Q: What surface does the binder cover on this universal stress protein from Pseudomonadota?

Target sequence, possibly a single domain: MAFRKILITVDDDPLAAHAAEVGIALARSLNADVALIHAIDPSLIYSPEAGSVADDIAQHAQQEGARVVADFRARLPAGTSVLQFVRQGRPGQEIVKAAREWPADLIVIGSHGRRGLSRAVLGSVAEEVMRHSPCPVLVVRRA

Starting minibinder: EELEPINIARMALEEYEAFSPDDRELVRAIIEVFFEFYRRSNFELYLKLGGKLYLYPPPDEDEEFSEEAFERYYERTR

This is the structural model for those sequences.
């Protein structure tokens, strides 16, 4: 049986939260196991200006990511098998890597649409995942 | 290579019965979730499946989605 291992991207951004809700509803409909992944882009943590405090910033980001993932875990039944990943690295690469390693049968990811742009524009993370995913990908995007 | 966008409704009408049983289960679940939670929302869905890209809403105005048409496609997937 395919589509029994669904990798869902999560973030506390409202669009990403909405996409995660779609992924959770799909997992319930398909009676699938779930992996939740939150990716932390190191370019947002390790800047020249951060200097000696970069490791503290990274640790705080890891803790906040774990809280985000736990919040979405709580929306799934206690009996559902759920893996929880907080990865530091380029988000698209980390998502694809997790999908290969688990492995995933489906990736669900949110994409932030730009106001006033055409319907075909995807964000860079979603585009990278679409290009390199080892499995089907569902992108949920706000128009 | 760039994938040509295909209306999800066209997938349900023309390709659904040619899909594997597993792909049909996925498509049914996506349609079901869309109808229950987001059918009138301002969201777009992009599904990469079988080397093709399916999307909602349709890529141009000539191929408009209607709620009645989408419900018909849902019944086809049951």
């Amino acid at each position: 049986m395919a589509f029994r291992k669904i990798l869902i991207t999560v973030d506390d951004d409202p669009l990403a939260a909405h996409a995660a809700e779609v992924g959770i509803a799909l997992a319930r409909s398909l009676n699938a196991d779930v992996a939740l992944i939150h990716a932390i882009d190191p370019s947002l943590i390790y800047s020249p200006e951060a200097g000696s405090v970069a490791d503290d910033i990274a640790q705080h980001a890891q803790q906040e990511g774990a809280r985000v993932v736990a919040d979405f875990r709580a929306r799934l039944p206690a009996g559902t098998s759920v893996l929880q990943f907080v990865r530091q690295g380029r988000p698209g690469q980390e998502i694809v890597k997790a999908a290969r390693e688990w492995p995933a049968d489906l990736i669900v990811i949110g994409s932030h649409g730009r106001r006033g742009l055409s319907r075909a524009v995807l964000g860079s993370v979603a585009e990278e995942v679409m290009r390199h995913s080892p499995c089907p990908v569902l992108v949920v995007r706000r128009a | 290579e760039e994938l040509e966008p295909i209306n999800i409704a066209r997938m349900a009408l023309e390709e659904y019965e040619a899909f594997s049983p597993d792909d049909r289960e996925l498509v049914r679940a996506i349609i079901e979730v869309f109808f229950e939670f987001y059918r009138r929302s301002n969201f777009e869905l992009y599904l990469k499946l079988g080397g093709k890209l399916y999307l909602y809403p349709p890529p141009d105005e000539d191929e408009e989605f209607s709620e009645e048409a989408f419900e018909r496609y849902y019944e086809r997937t049951r």

A: It covers a largely hydrophobic patch and an adjoining strand edge. The binder's second helix lies against target Val22, Ala25, Leu26 and Leu30, while its second strand pairs with the target's backbone from Val137 to Arg141. Every structure and binding verdict here comes from computation, not experiment.

Q: The first step is F43Y+Y46E. Binder Phe43 packs against target Leu15, His18, Val140 and Arg142. Binder Tyr46 touches target Leu122 and hydrogen-bonds to Arg119, Val139 and Arg141. What happens?

A: The pair is predicted to boost binding and becomes the current lead. Tyr43 keeps the same neighbors, Glu46 retains only the backbone bond to Val139, and binder Phe37 loses target Ala25. An acid may suit the nearby arginines, but neither edit is isolated.

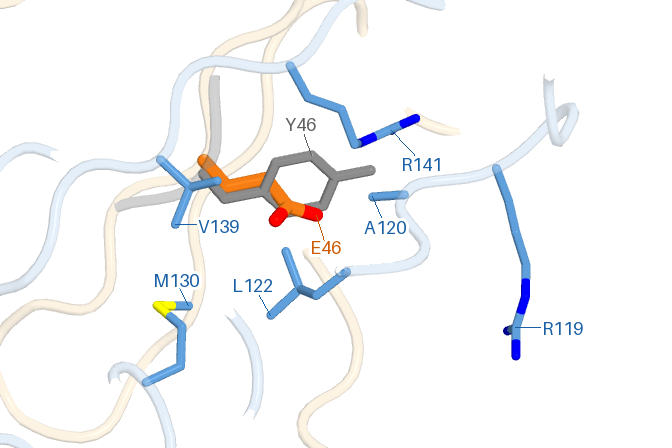
Y46E near target Arg119, Leu122, Val139 and Arg141, with the old side chain gray, the new one orange and target residues blue. In every panel, a dashed line is a polar contact in that particular model; a bond that most other predictions lack is treated as absent in the text.

Q: What about Y38S+K48A? Binder Tyr38 has no steady target contact, while Lys48 lies against target Met130 and hydrogen-bonds to its backbone and that of Val137.

A: This variant is far less likely to bind, by the model, and has no reliable placement. Alanine lacks lysine's reach toward Met130, though either edit could be responsible.

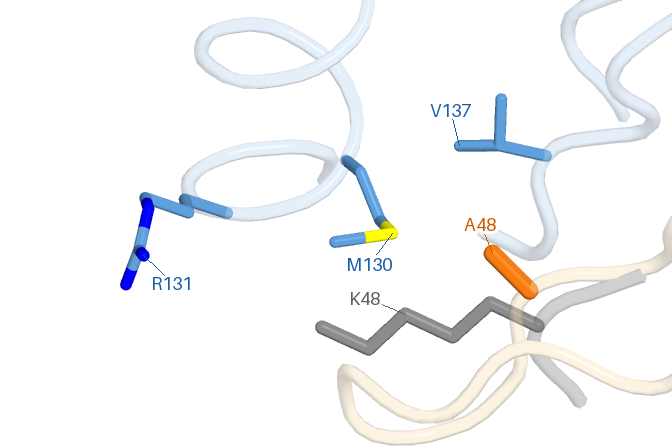
K48A beside target Met130, Arg131 and Val137.

Q: Next is D22V+F37L+Y43L+L45Y. Binder Asp22 touches target Ala2, and Phe37 touches His18, Glu21 and Val22. Binder Tyr43 occupies its pocket by target Leu15, and Leu45 meets Leu138 and Val140.

A: The set is predicted to diminish binding sharply, leaving no dependable pose. Removing aromatic rings while putting a bulky, polar-tipped tyrosine against hydrophobic residues may spoil the fit.

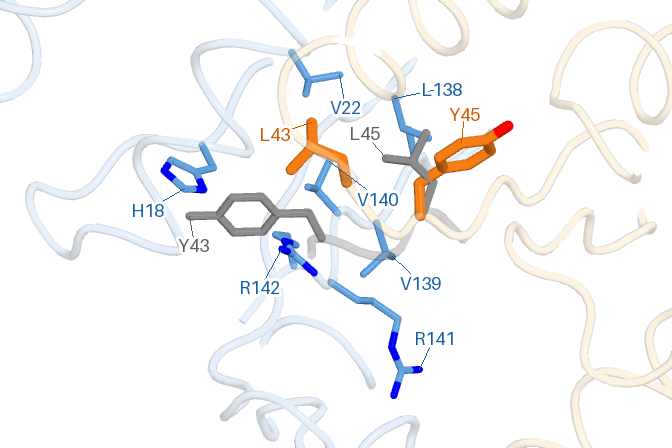
Y43L+L45Y among target His18, Val22, Leu138, Val140 and Arg142.

Q: And E25K+Y43K+E46H+K48L? Binder Glu25 rests on target Leu30, while Tyr43, Glu46 and Lys48 hold the pocket, Val139 and Met130 respectively.

A: It is predicted to bind much more weakly, and its position is uncertain. Trading acids away and adding net positive charge may be unfavorable near the target's arginines.

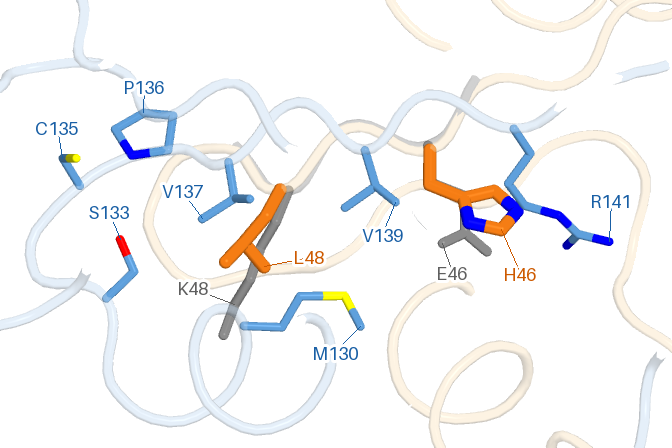
E46H+K48L near target Met130, Val137, Val139 and Arg141.

Q: How does V33A+K48A fare? Binder Val33 nestles against target Val22, Ala25 and Leu26, and Lys48 reaches Met130.

A: By the model, it is much less likely to bind, with no trustworthy pose. Both edits shorten contacting side chains, which probably costs packing.

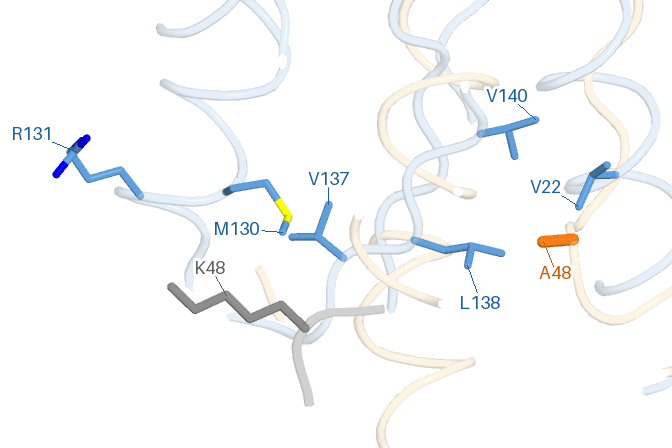
K48A near target Met130, Arg131 and Val137, with the variant overlaid on the earlier design's pose.

Q: Consider L45N+L55I. Binder Leu45 sits on target Leu138 and Val140, while Leu55, in the third strand, makes no lasting target contact.

A: A large loss of binding is predicted, and no convincing complex emerges. Asparagine's polar amide plausibly suits that greasy surface poorly, although L55I may contribute.

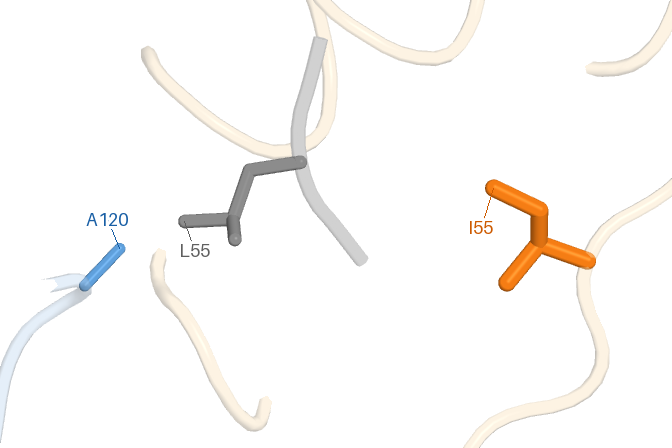
L55I near target Ala120, with the variant overlaid on the earlier design's pose.

Q: What of Y43K+L55I, replacing the binder's pocket tyrosine and that same noncontacting leucine?

A: This too is predicted to bind far more weakly, without a settled pose. Lysine would swap a flat ring for a positive charge near target Arg142. Since L55I is again present, the cause stays unresolved.

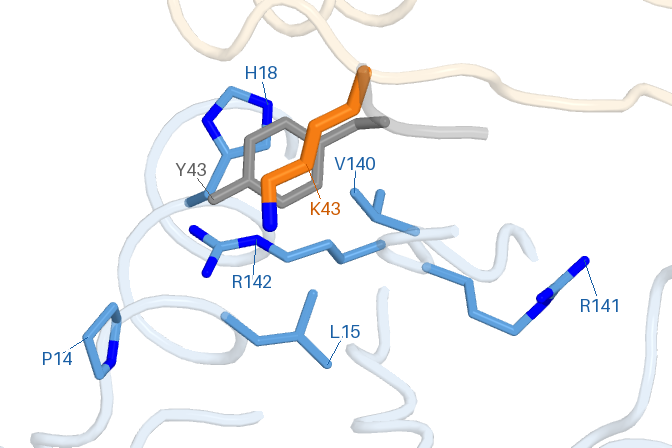
Y43K by target Leu15, His18, Val140 and Arg142, with the variant overlaid on the earlier design's pose.

Q: What does V33A do alone, at the binder's contact with target Val22, Ala25 and Leu26?

A: It is predicted to diminish binding greatly, and the binder cannot be placed with confidence. Valine's branched side chain apparently fills space that alanine leaves empty. This could explain the V33A+K48A result without involving Lys48.

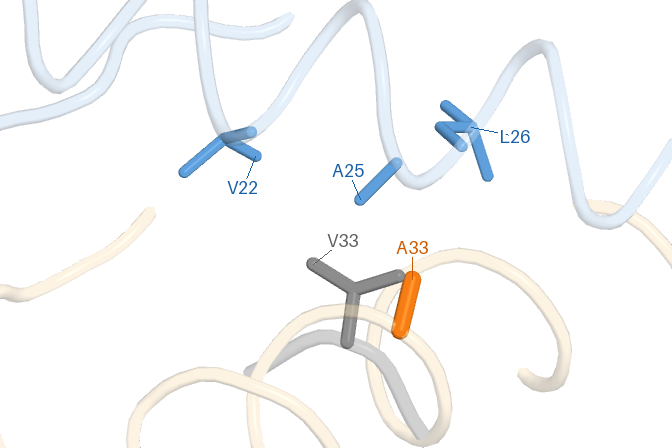
V33A against target Val22, Ala25 and Leu26.

Q: Now E44I+E46Q+K48I+L49F. Binder Glu44, Glu46 and Lys48 form backbone bonds with target Arg141, Val139 and Val137. Glu44 also touches Ala143, Lys48 meets Met130, and binder Leu49 meets Pro136.

A: The model finds this much less likely to bind and offers no firm pose. Backbone pairing seems insufficient by itself, so the strand's charges or side-chain shapes probably matter too.

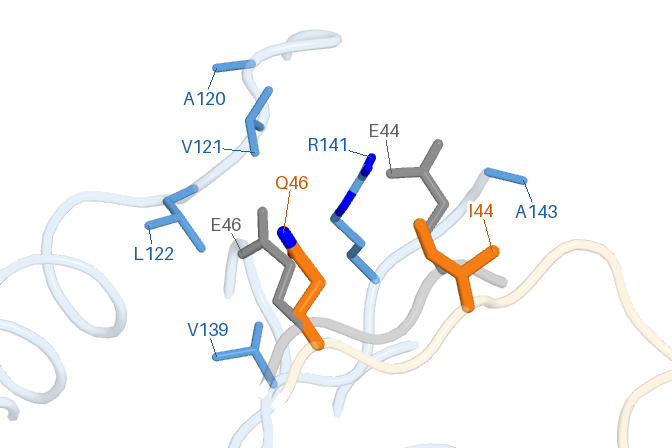
E44I+E46Q near target Leu122, Val139, Arg141 and Ala143.

Q: And Y38S alone, at the binder loop tyrosine with no steady target contact?

A: It is predicted to bind much more weakly. Ser38 makes no steady contact either, and binder Phe37 regains target Ala25, so the contacts don't explain the drop. The result does mean that K48A cannot be singled out in Y38S+K48A.

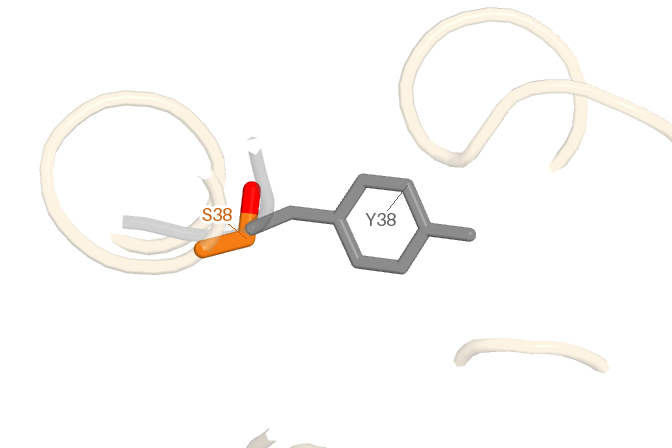
Y38S, with no target residue close enough to draw.

Q: What about N42Y? Binder Asn42 only grazes target Arg141, Arg142 and Ala143.

A: The edit is predicted to diminish binding. Tyr42 does pack against Ala143, but a contact with the target's last residue may offer little, and asparagine may suit the loop's shape better.

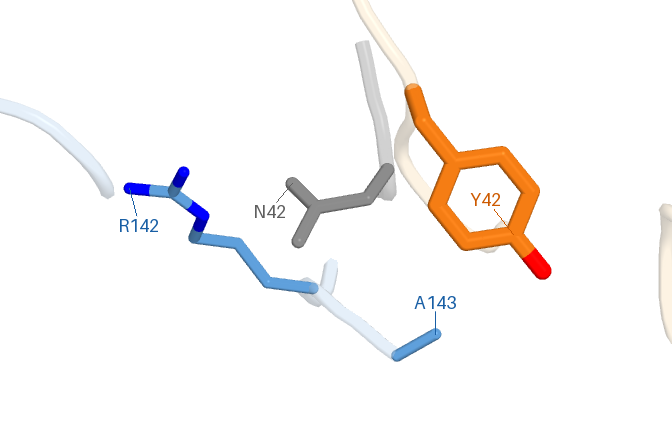
N42Y beside target Arg142 and Ala143.

Q: Next comes P5I+F37V+Y38S+R40G. Binder Phe37 touches target His18, Glu21 and Val22, while Pro5, Tyr38 and Arg40 have no steady target contacts.

A: This design is more likely to bind, by the model, and becomes the current lead. Val37 keeps Glu21 and Val22, Ser38 hydrogen-bonds to His18, and Ile5 and Gly40 stay off the interface. Serine's effect evidently depends on context. A smaller neighbor or more flexible loop may let it reach His18, but no single edit earns the credit.

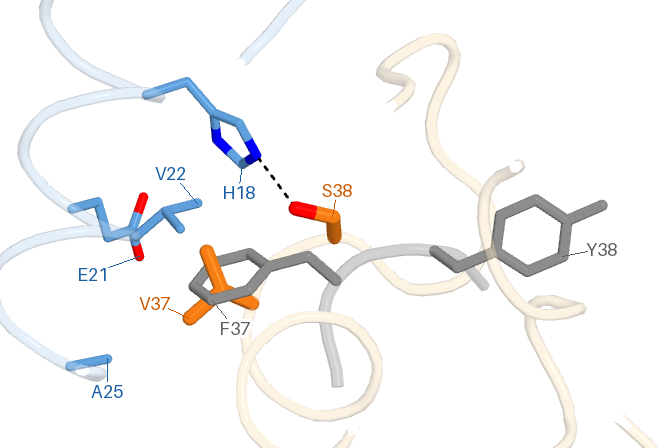
F37V+Y38S near target His18, Glu21, Val22 and Ala25.

Q: How about V37A+E46Y? Binder Val37 contacts target Glu21 and Val22. Binder Glu46 now forms salt bridges with target Arg114 and Arg141, besides its backbone bond to Val139.

A: Weaker binding is predicted. Ala37 merely brushes His18 and Val22. Tyr46 keeps the backbone bond, packs against target Leu122, Val139 and Arg141, and hydrogen-bonds to Arg141, but cannot form salt bridges. Lost charge pairing, thinner helix packing or both may be responsible.

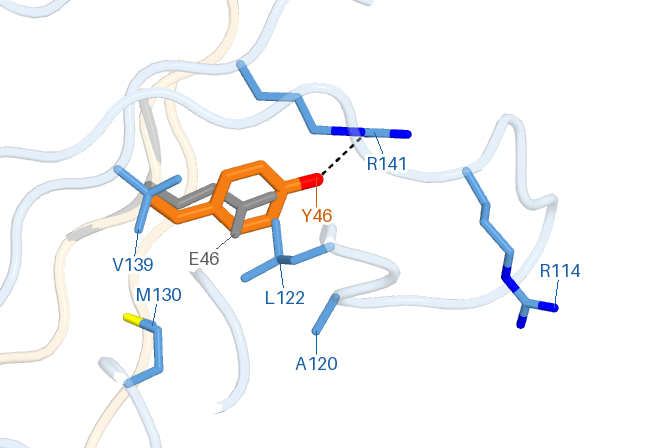
E46Y among target Arg114, Leu122, Val139 and Arg141.

Q: What does Y56F do? Binder Tyr56, in the third strand, has no steady target contact.

A: It is predicted to boost binding and is carried into the current lead. Phe56 also stays off the target, and binder Leu45 loses target Leu138, so the contacts offer no explanation. Dropping the hydroxyl might help the binder's own packing.

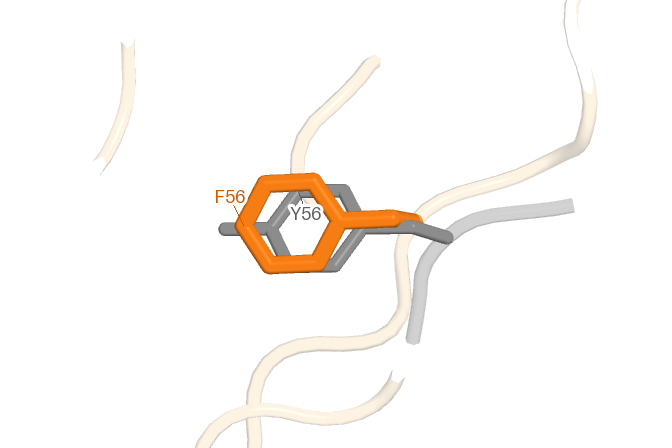
Y56F, with no target residue near enough to show.

Q: Take L26Q+Y43V+E44Q+E46R. Binder Leu26 packs against target Phe3 and Leu106, and Tyr43 now also hydrogen-bonds to Arg142. Binder Glu44 pairs with target Arg141's backbone, and Glu46 with its charge.

A: The variant is far less likely to bind, by the model, and lacks a credible pose. It makes a hydrophobic contact polar, shrinks the pocket residue and reverses a charge, any of which could hurt.

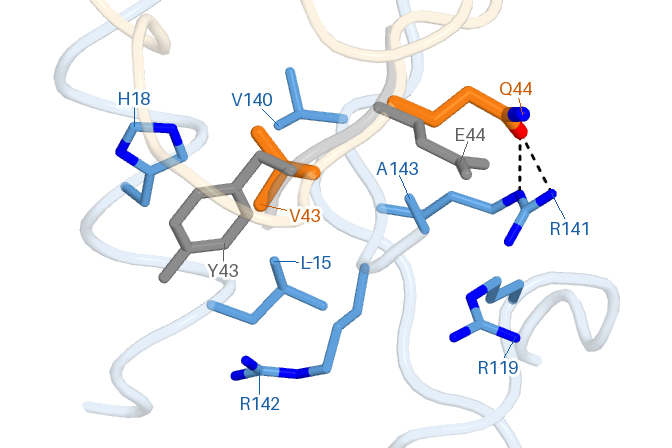
Y43V+E44Q near target Leu15, His18, Val140, Arg141 and Arg142.

Q: And L55T, at the binder leucine that has no steady target contact?

A: It is predicted to bind more weakly. Thr55 stays clear of the target, while binder Glu44, Leu45 and Pro58 gain packing against target Arg141, Leu138 and Ala143 respectively. Those gains don't account for the loss; leucine may support the binder's fold.

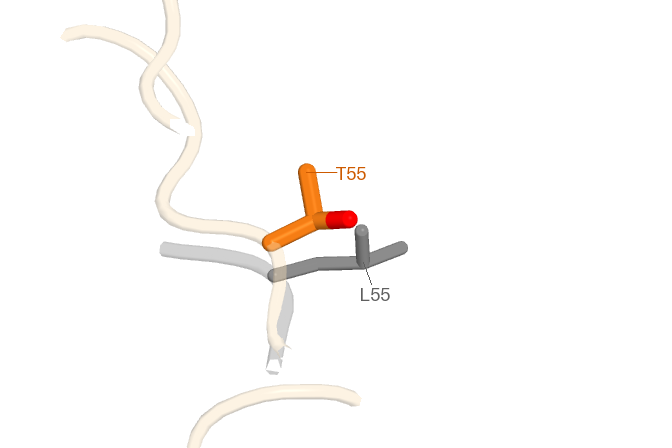
L55T, with no target residue within drawing range.

Q: What about D22P+L47I? Binder Asp22 touches target Ala2, and Leu47 rests on Leu138.

A: Together they are predicted to diminish binding. The pose shifts, Pro22 has no steady contact, and Ile47 only skims target Val137 and Leu138. Binder Glu25 and Leu45 lose target Leu30 and Val140, although new contacts form with Arg141, Leu138 and Met130. Proline's rigidity or isoleucine's branching may reseat the binder.

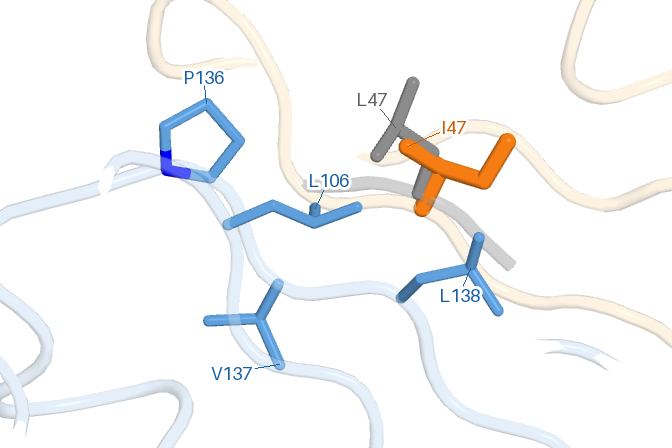
L47I near target Leu106, Pro136, Val137 and Leu138.

Q: Now E25Q+L26A+S38V+E46K. Binder Glu25 touches target Leu30, Leu26 meets Phe3 and Leu106, Ser38 bonds to His18, and Glu46 forms a salt bridge with Arg141.

A: Much weaker binding is predicted. Gln25 hardly reaches Leu30, Ala26 loses Leu106, and Val38 cannot keep the hydrogen bond. Lys46 retains backbone pairing but puts a positive charge beside Arg141. Repulsion and reduced packing probably combine.

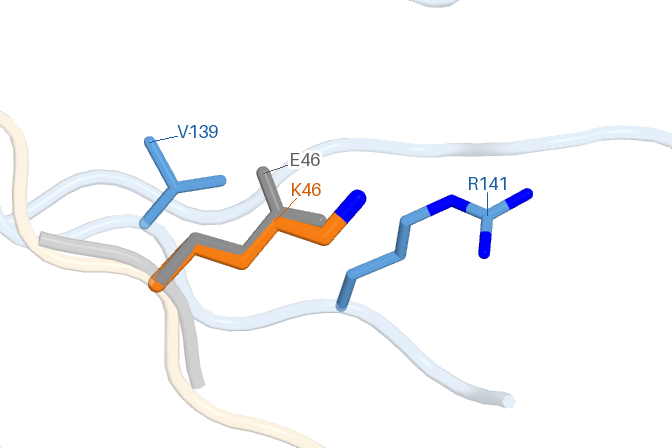
E46K beside target Val139 and Arg141.

Q: How does V33M+Y43N fare? Binder Val33 sits against target Val22, Ala25 and Leu26, and Tyr43 against Leu15, His18, Val140 and Arg142.

A: By the model, it is far less likely to bind, with no secure placement. Methionine may crowd the valine's site, while asparagine may underfill the pocket.

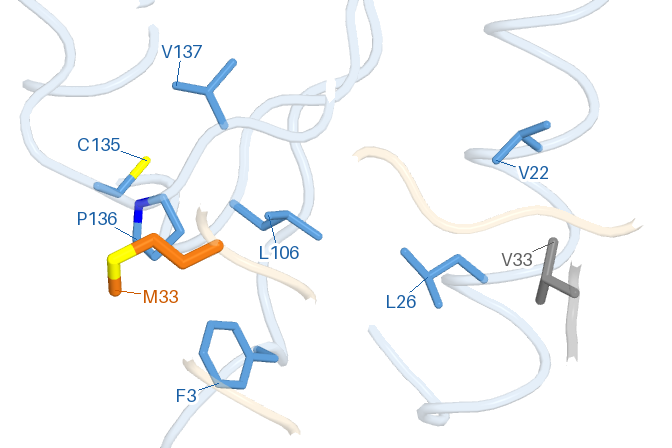
V33M near target Phe3, Val22, Leu26 and Leu106, with the variant overlaid on the earlier design's pose.

Q: Which design is best overall?

A: The one carrying P5I+F37V+Y38S+R40G+F43Y+Y46E+Y56F. It is predicted to bind far more tightly than the start, with a confidently modelled interface.

Its sequence: EELEIINIARMALEEYEAFSPDDRELVRAIIEVFFEVSRGSNYELELKLGGKLYLFPPPDEDEEFSEEAFERYYERTR

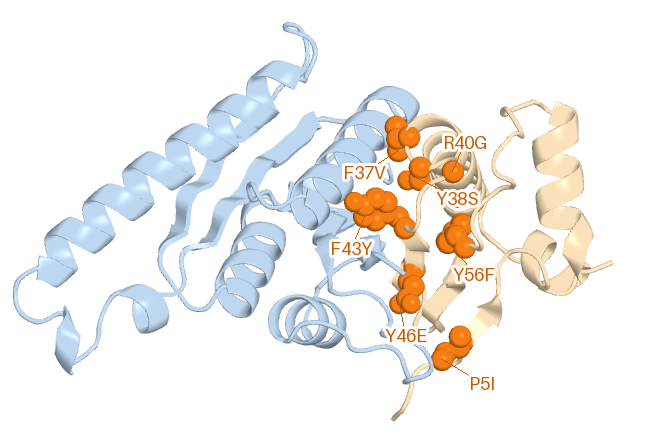
The whole final complex, with the target pale blue, the binder pale orange and side chains that differ from the start as orange spheres.

Q: What does this target want from a binder?

A: The predictions favor a hydrophobic helix face beside a paired strand. On the binder's helix, Val33 has the clearest support, filling the site at target Val22, Ala25 and Leu26, with binder Leu26, Ile30 and Val37 extending the packing. On the strand, they favor an aromatic residue at 43, leucines at 45, 47 and 49, an acid at 46 facing target Arg141, and Lys48 reaching Met130. These strand preferences rest on combined edits or retained contacts, so they are less certain.

Binder Ser38, bonded to target His18, is favored only alongside its accompanying edits. Asn42 is preferred to tyrosine, and away from the interface, so are Phe56 to tyrosine and Leu55 to threonine. The predictions argue against shrinking Val33 and, more tentatively, against polar replacements at hydrophobic contacts or positive charge facing the target's arginines.